Client: The target is a putative molybdenum carrier from Nitrosomonadaceae: MIQRIISGGQTGADRAALDWAIANNIQQGGWCPAGRRAEDGVIPNLYCLHETPQRDYRQRTKWNVRDSDATLIITPAAELTGGSRFTQEWAQKISRPCLHVFRCNEWPEWIRIFFETNSIAILNVAGPRSSGAAGIEYFVHEVLDEMLAKSSKKTFL
The starting design is a 68-residue minibinder: NEEEIRRLEAERASLIKQLMAVAKDFFALQGAGAASSEAEQALKDIIKNYKSLMERLEAVNARIKELQ

In silico complex, binder last:
């Protein structure tokens, strides 16, 4: 059962995940850069984020992957670039479970398998910022709704 | 019937091991990021195998529950 959603607090996928958690009465949090930096300015205090020592986006990304049971990367298309690729590569490097979801017919089944085969209480969510992916916020909510519907099933016992 | 439960528990353990291996292969292949028709088909085949194993596991679990 998911107990907590964390992200970096950036616009787009990160923020959508935190908004979703609030709307669903799930704990939200995570690491953000020093100064609570994001594309749209200072991240509002509504989001229960802690600052990393550095202003660097990569530090908070690394810490969010480290401090979660798994990472879910949500993008509009199959190709990963920029920070989303960095997130995937880092999760692989430190052997944290990671699933990349993008718009296709198969992603709901990927969600089912991922949560059936991994015990996940703290989920890190990553993906593009708003300026890089119009409509990503809606897709993030769609994916997390599917996750919630499927996560009522237990992992293997 | 202790013998039947013991056999079913061995089958369950084997199925769980197979499911975890299949899932590991799926996420490793997906994480490699290569987009090709061969990779796409391989992912679909892995999912089909996973589903088949899950159906067998669910049946075994149901039989164990009935015998307890």
């Amino acid at each position: 059962m998911i107990q907590r959603i964390i992200s970096g607090g950036q616009t787009g996928a990160d923020r959508a995940a935190l908004d979703w958690a609030i709307a669903n009465n799930i704990q939200q949090g995570g690491w953000c850069p020093a100064g609570r930096r994001a594309e749209d300015g200072v991240i509002p205090n509504l989001y229960c984020l802690h600052e990393t020592p550095q202003r660097d986006y990569r530090q908070r990304t690394k810490w969010n992957v480290r401090d979660s049971d798994a990472t879910l990367i949500i993008t509009p298309a199959a190709e990963l670039t920029g920070g989303s690729r960095f997130t995937q590569e880092w999760a692989q490097k430190i052997s944290r479970p990671c699933l990349h979801v993008f718009r296709c017919n198969e992603w709901p089944e990927w969600i089912r398998i991922f949560f059936e085969t991994n015990s996940i209480a703290i989920l890190n969510v990553a993906g593009p910022r708003s300026s890089g992916a119009a409509g990503i916020e809606y897709f993030v909510h769609e994916v997390l709704d599917e996750m919630l519907a499927k996560s009522s099933k237990k992992t293997f016992l | 019937n202790e013998e039947e439960i013991r056999r079913l528990e061995a089958e369950r353990a084997s199925l769980i091991k197979q499911l975890m291996a299949v899932a590991k292969d799926f996420f490793a292949l997906q994480g490699a990021g290569a987009a090709s028709s061969e990779a796409e088909q391989a992912l679909k085949d892995i999912i089909k195998n996973y589903k088949s194993l899950m159906e067998r596991l669910e049946a075994v679990n149901a039989r164990i529950k009935e015998l307890q």
Where does it sit?

Consultant: Two binder helices cover a largely hydrophobic patch formed by target L99, W110, I113, F114, T117 and F156, bordered by the acidic E106, E109 and E116. All structures and binding effects here are computed, with no experimental test.

Client: What does the mutation Y50W in helix 2 do?

Consultant: Predicted binding is improved, making this the baseline. Tyrosine rests on target I113 and T117 and hydrogen-bonds to E116. Tryptophan touches all of these, reaches F156 and hydrogen-bonds to E109 instead, so its larger ring probably spans the patch better. Binder R12 also gains a hydrogen bond to the target's F156 backbone.

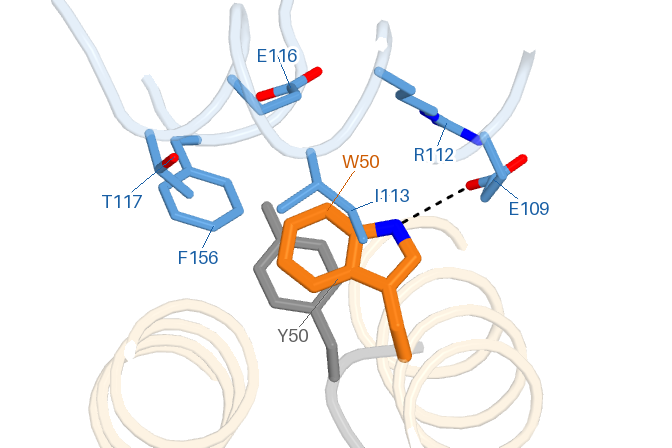
Y50W, with the old side chain gray, the new one orange, and target residues including E109, I113 and F156 blue. Throughout, dashed lines are the polar contacts of just the one model drawn; the text goes by what most predictions agree on, which may be fewer bonds.

Client: And Q30Y in helix 1?

Consultant: Computed binding goes down sharply. Tyrosine keeps glutamine's hydrogen bond to the backbone of target H100 and adds contact with W110, but binder R12 and L57 lose contacts with the target's tail. The local contacts don't explain so large a drop.

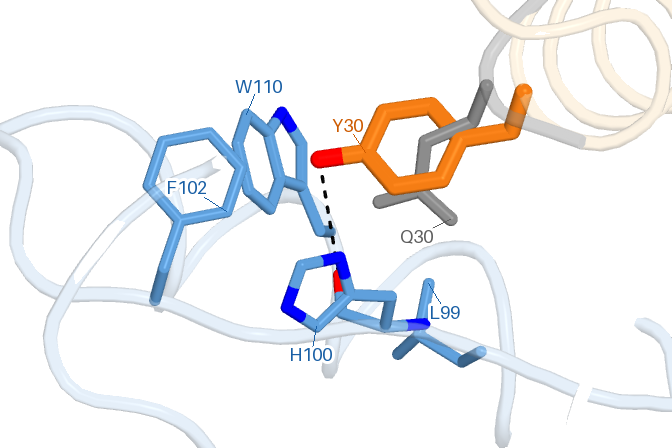
Q30Y beside target H100 and W110.

Client: How does F26M, on the same helix, fare?

Consultant: It is predicted to be very damaging. Phenylalanine lies against target L99, W110 and I113. Methionine misses L99, and binder W50 loses its bond to target E109. A flexible chain seems a poor substitute for the flat ring.

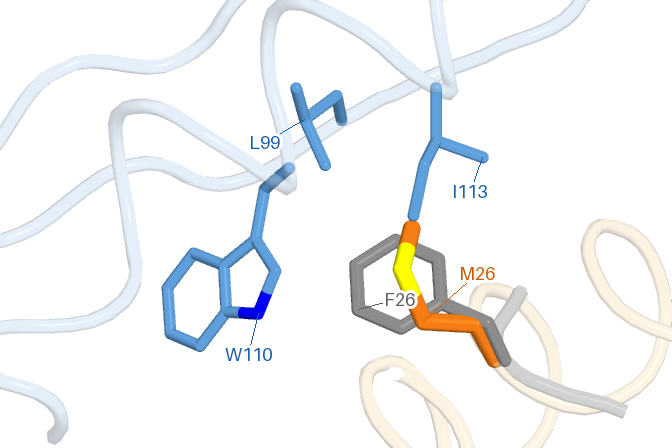
F26M with target L99, W110 and I113.

Client: What about F26L?

Consultant: The predicted effect is negative, though less so than with methionine. Of the ring's target partners, leucine retains only I113, suggesting that hydrophobicity alone is insufficient here.

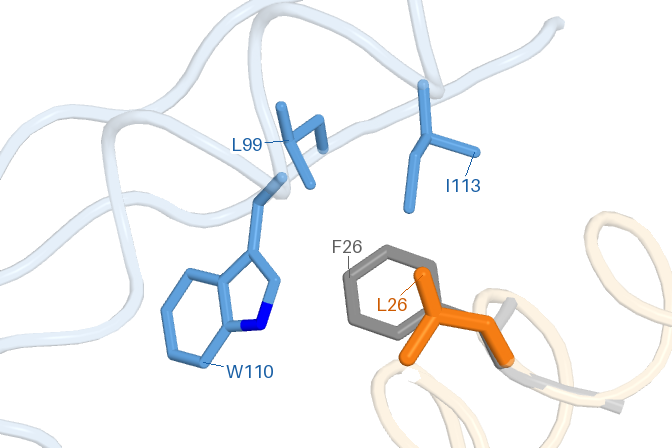
F26L with target L99, W110 and I113.

Client: What happens with K51R in helix 2?

Consultant: It is predicted to bind much more weakly. Lysine's contact with target E109 becomes a salt bridge, but binder R12, F26 and W50 all lose contacts. Accommodating that charge pair may disturb the wider fit.

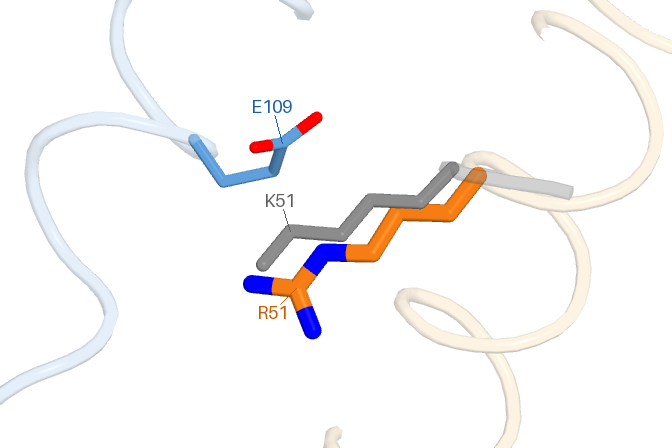
K51R next to target E109.

Client: And W50N?

Consultant: Predicted binding is greatly reduced, and the binder cannot be placed reliably. Small, polar asparagine presumably cannot replace the ring's broad cover of target I113, T117 and F156.

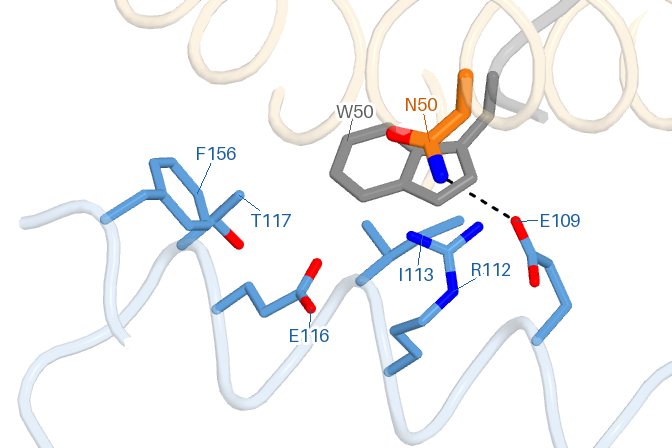
W50N with target residues including I113, T117 and F156.

Client: What does F27S in helix 1 give?

Consultant: A large fall in computed binding. Phenylalanine nestles against target I113 and F114, whereas serine makes no lasting contact, probably leaving that hydrophobic surface poorly covered.

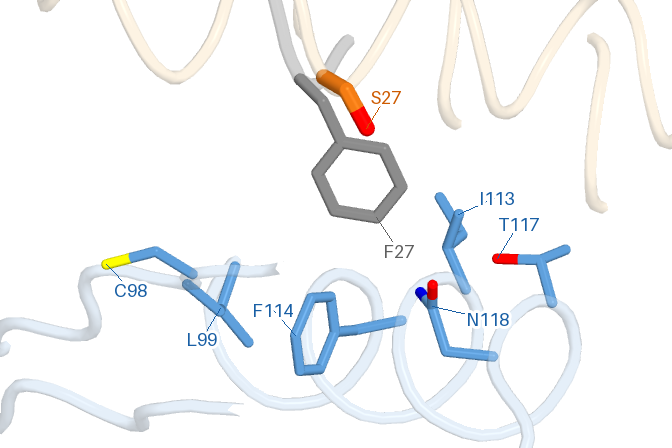
F27S near target L99, I113 and F114.

Client: How about M20R, also in helix 1?

Consultant: It is predicted to bind more weakly. Methionine sits against target T117 and F156, while arginine only grazes F156 and L157. A charged tip seems ill suited to this packing role.

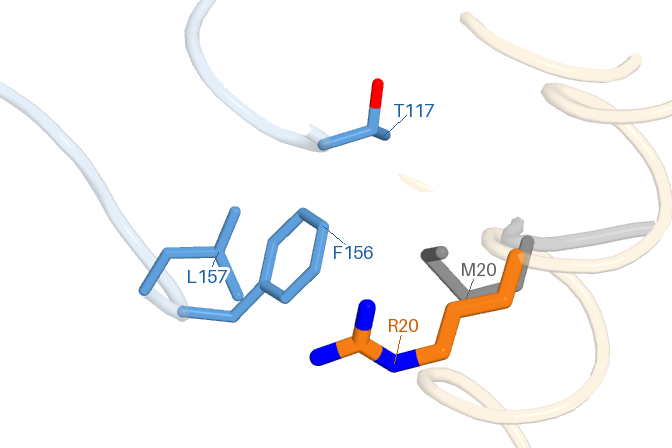
M20R with target T117, F156 and L157.

Client: And M20H?

Consultant: Computed binding goes down here too. Histidine keeps target F156 but loses T117, and the binder's R12 hydrogen bond disappears. Methionine's pliable, nonpolar chain may bridge the gap better.

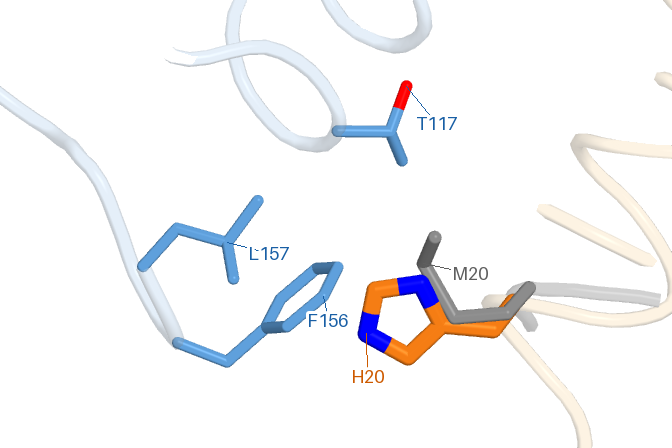
M20H with target T117, F156 and L157.

Client: What comes of K44I in helix 2?

Consultant: It is predicted to be tolerated, with about the same binding, so the baseline keeps K44. Lysine touches target E106 and isoleucine has no stable partner, which suggests this contact contributes little.

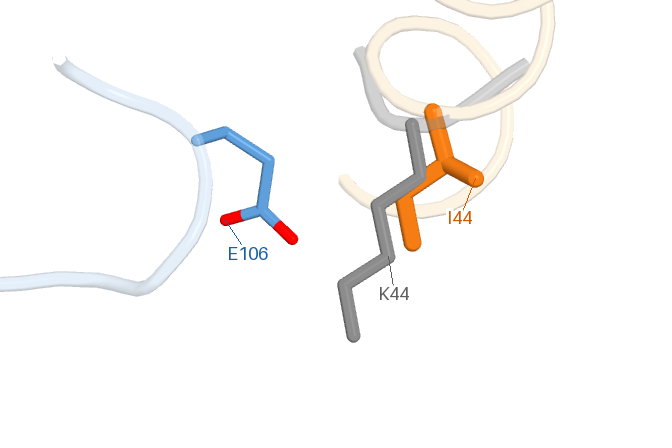
K44I near target E106.

Client: How does the round with F26D go?

Consultant: The predicted effect is strongly negative, with no dependable bound arrangement. Putting a charge where the ring meets target L99, W110 and I113 is probably costly.

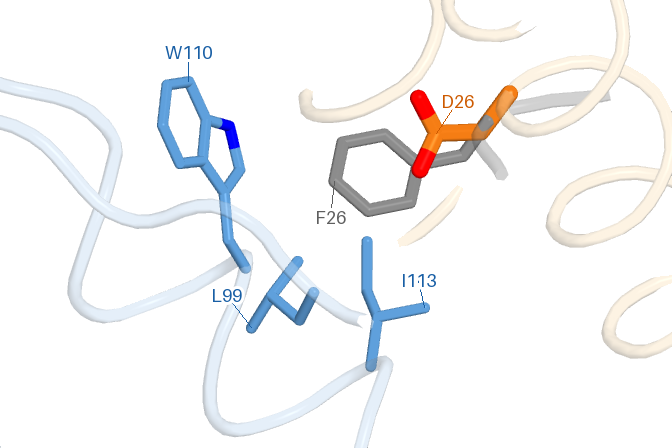
F26D laid onto the earlier design's pose, with target L99, W110 and I113.

Client: And W50V?

Consultant: Predicted binding drops steeply. Of tryptophan's target partners, valine reaches only I113, and binder R12, I16 and M20 lose their hold on target F156. Valine is hydrophobic but apparently too short.

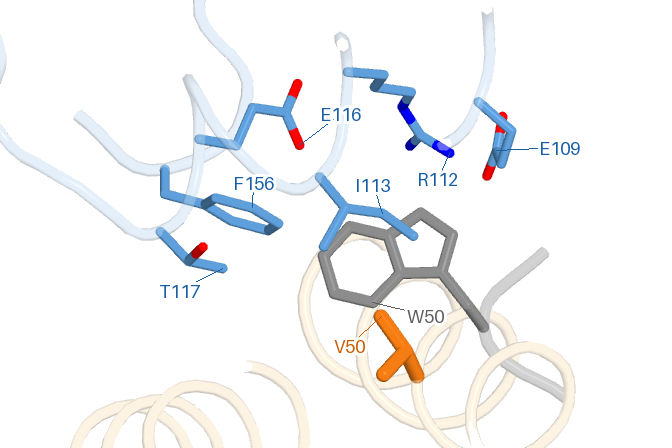
W50V with target residues including E109, I113 and F156.

Client: What about E40Q in helix 2?

Consultant: It is predicted to be advantageous and joins Y50W in the baseline. Glutamate has no persistent contact, and glutamine just brushes target A78. However, binder A34, A35 and L43 now meet target F102, E79 and W110, respectively. Removing a negative charge may let this region settle nearer an acidic surface.

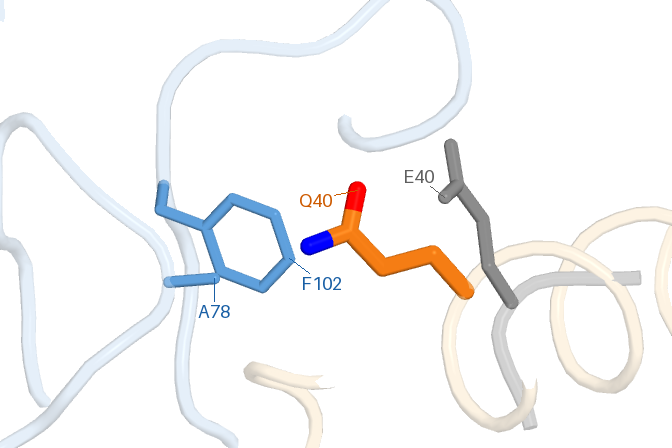
E40Q near target A78 and F102.

Client: What does F27L do on that baseline?

Consultant: It is predicted to be damaging. Leucine keeps target F114 but gives up I113, and binder W50 loses target E109. The ring's greater reach probably matters.

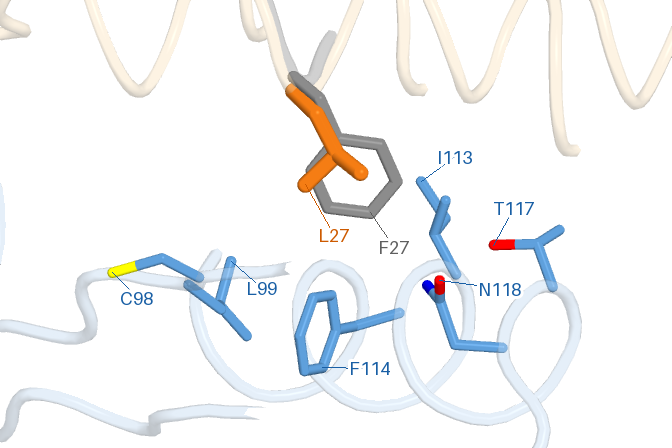
F27L near target L99, I113 and F114.

Client: And W50F?

Consultant: Predicted binding is reduced. Phenylalanine still covers target I113 and T117, but no longer E109, E116 or F156. It is smaller than tryptophan and lacks the ring NH for hydrogen bonding, and either difference could contribute.

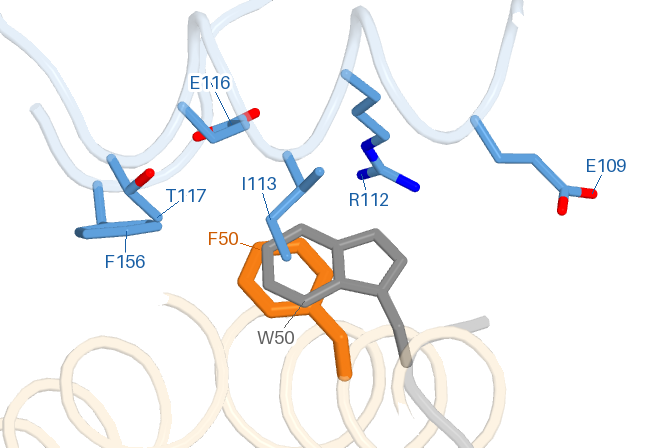
W50F with target residues including E109, I113 and T117.

Client: How does I47T in helix 2 compare?

Consultant: It is predicted to bind more tightly and is carried forward. Threonine preserves isoleucine's contacts with target E109 and W110, adds E106 and hydrogen-bonds to W110. A small side chain with a hydroxyl seems to suit this boundary between aromatic and acidic residues.

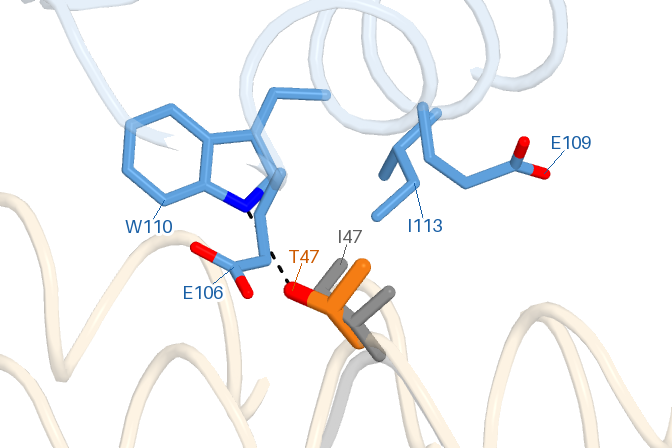
I47T with target E106, E109, W110 and I113.

Client: And L19M in helix 1?

Consultant: Predicted binding is essentially unchanged, so L19 stays. Both side chains lean on target F156, and methionine appears to add nothing.

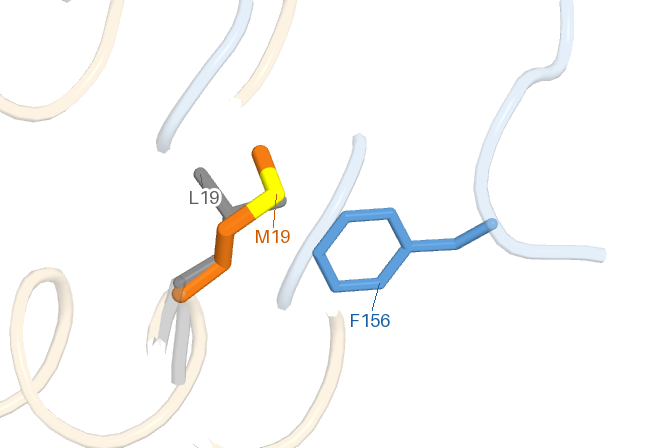
L19M beside target F156.

Client: Which design is best overall?

Consultant: E40Q/I47T/Y50W, which is predicted to bind far more tightly than the start and has a confidently modelled interface: NEEEIRRLEAERASLIKQLMAVAKDFFALQGAGAASSEAQQALKDITKNWKSLMERLEAVNARIKELQ

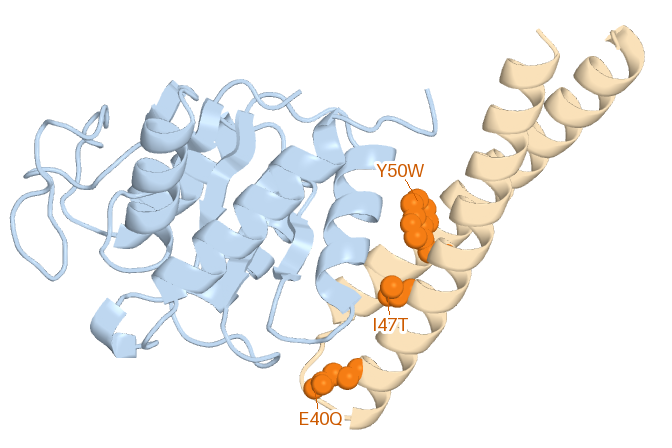
The final complex, with the target pale blue, the binder pale orange and side chains that differ from the start as orange spheres.

Client: So what does this target want from a binder?

Consultant: The predictions favor an aromatic core on the binder: F26 against target L99, W110 and I113, F27 against target I113 and F114, and W50 stretching from target E109 to F156. Around it, they favor methionine at binder position 20, threonine at 47 for its bond to target W110, and neutral glutamine over glutamate at 40. Binder positions 19 and 44 each tolerate the alternative tried.

They argue against smaller or nonaromatic residues at 26, 27 and 50, especially polar ones, and against arginine or histidine at 20, tyrosine at 30 and arginine at 51. An added contact, even a salt bridge, is best judged by what happens across the whole modelled interface.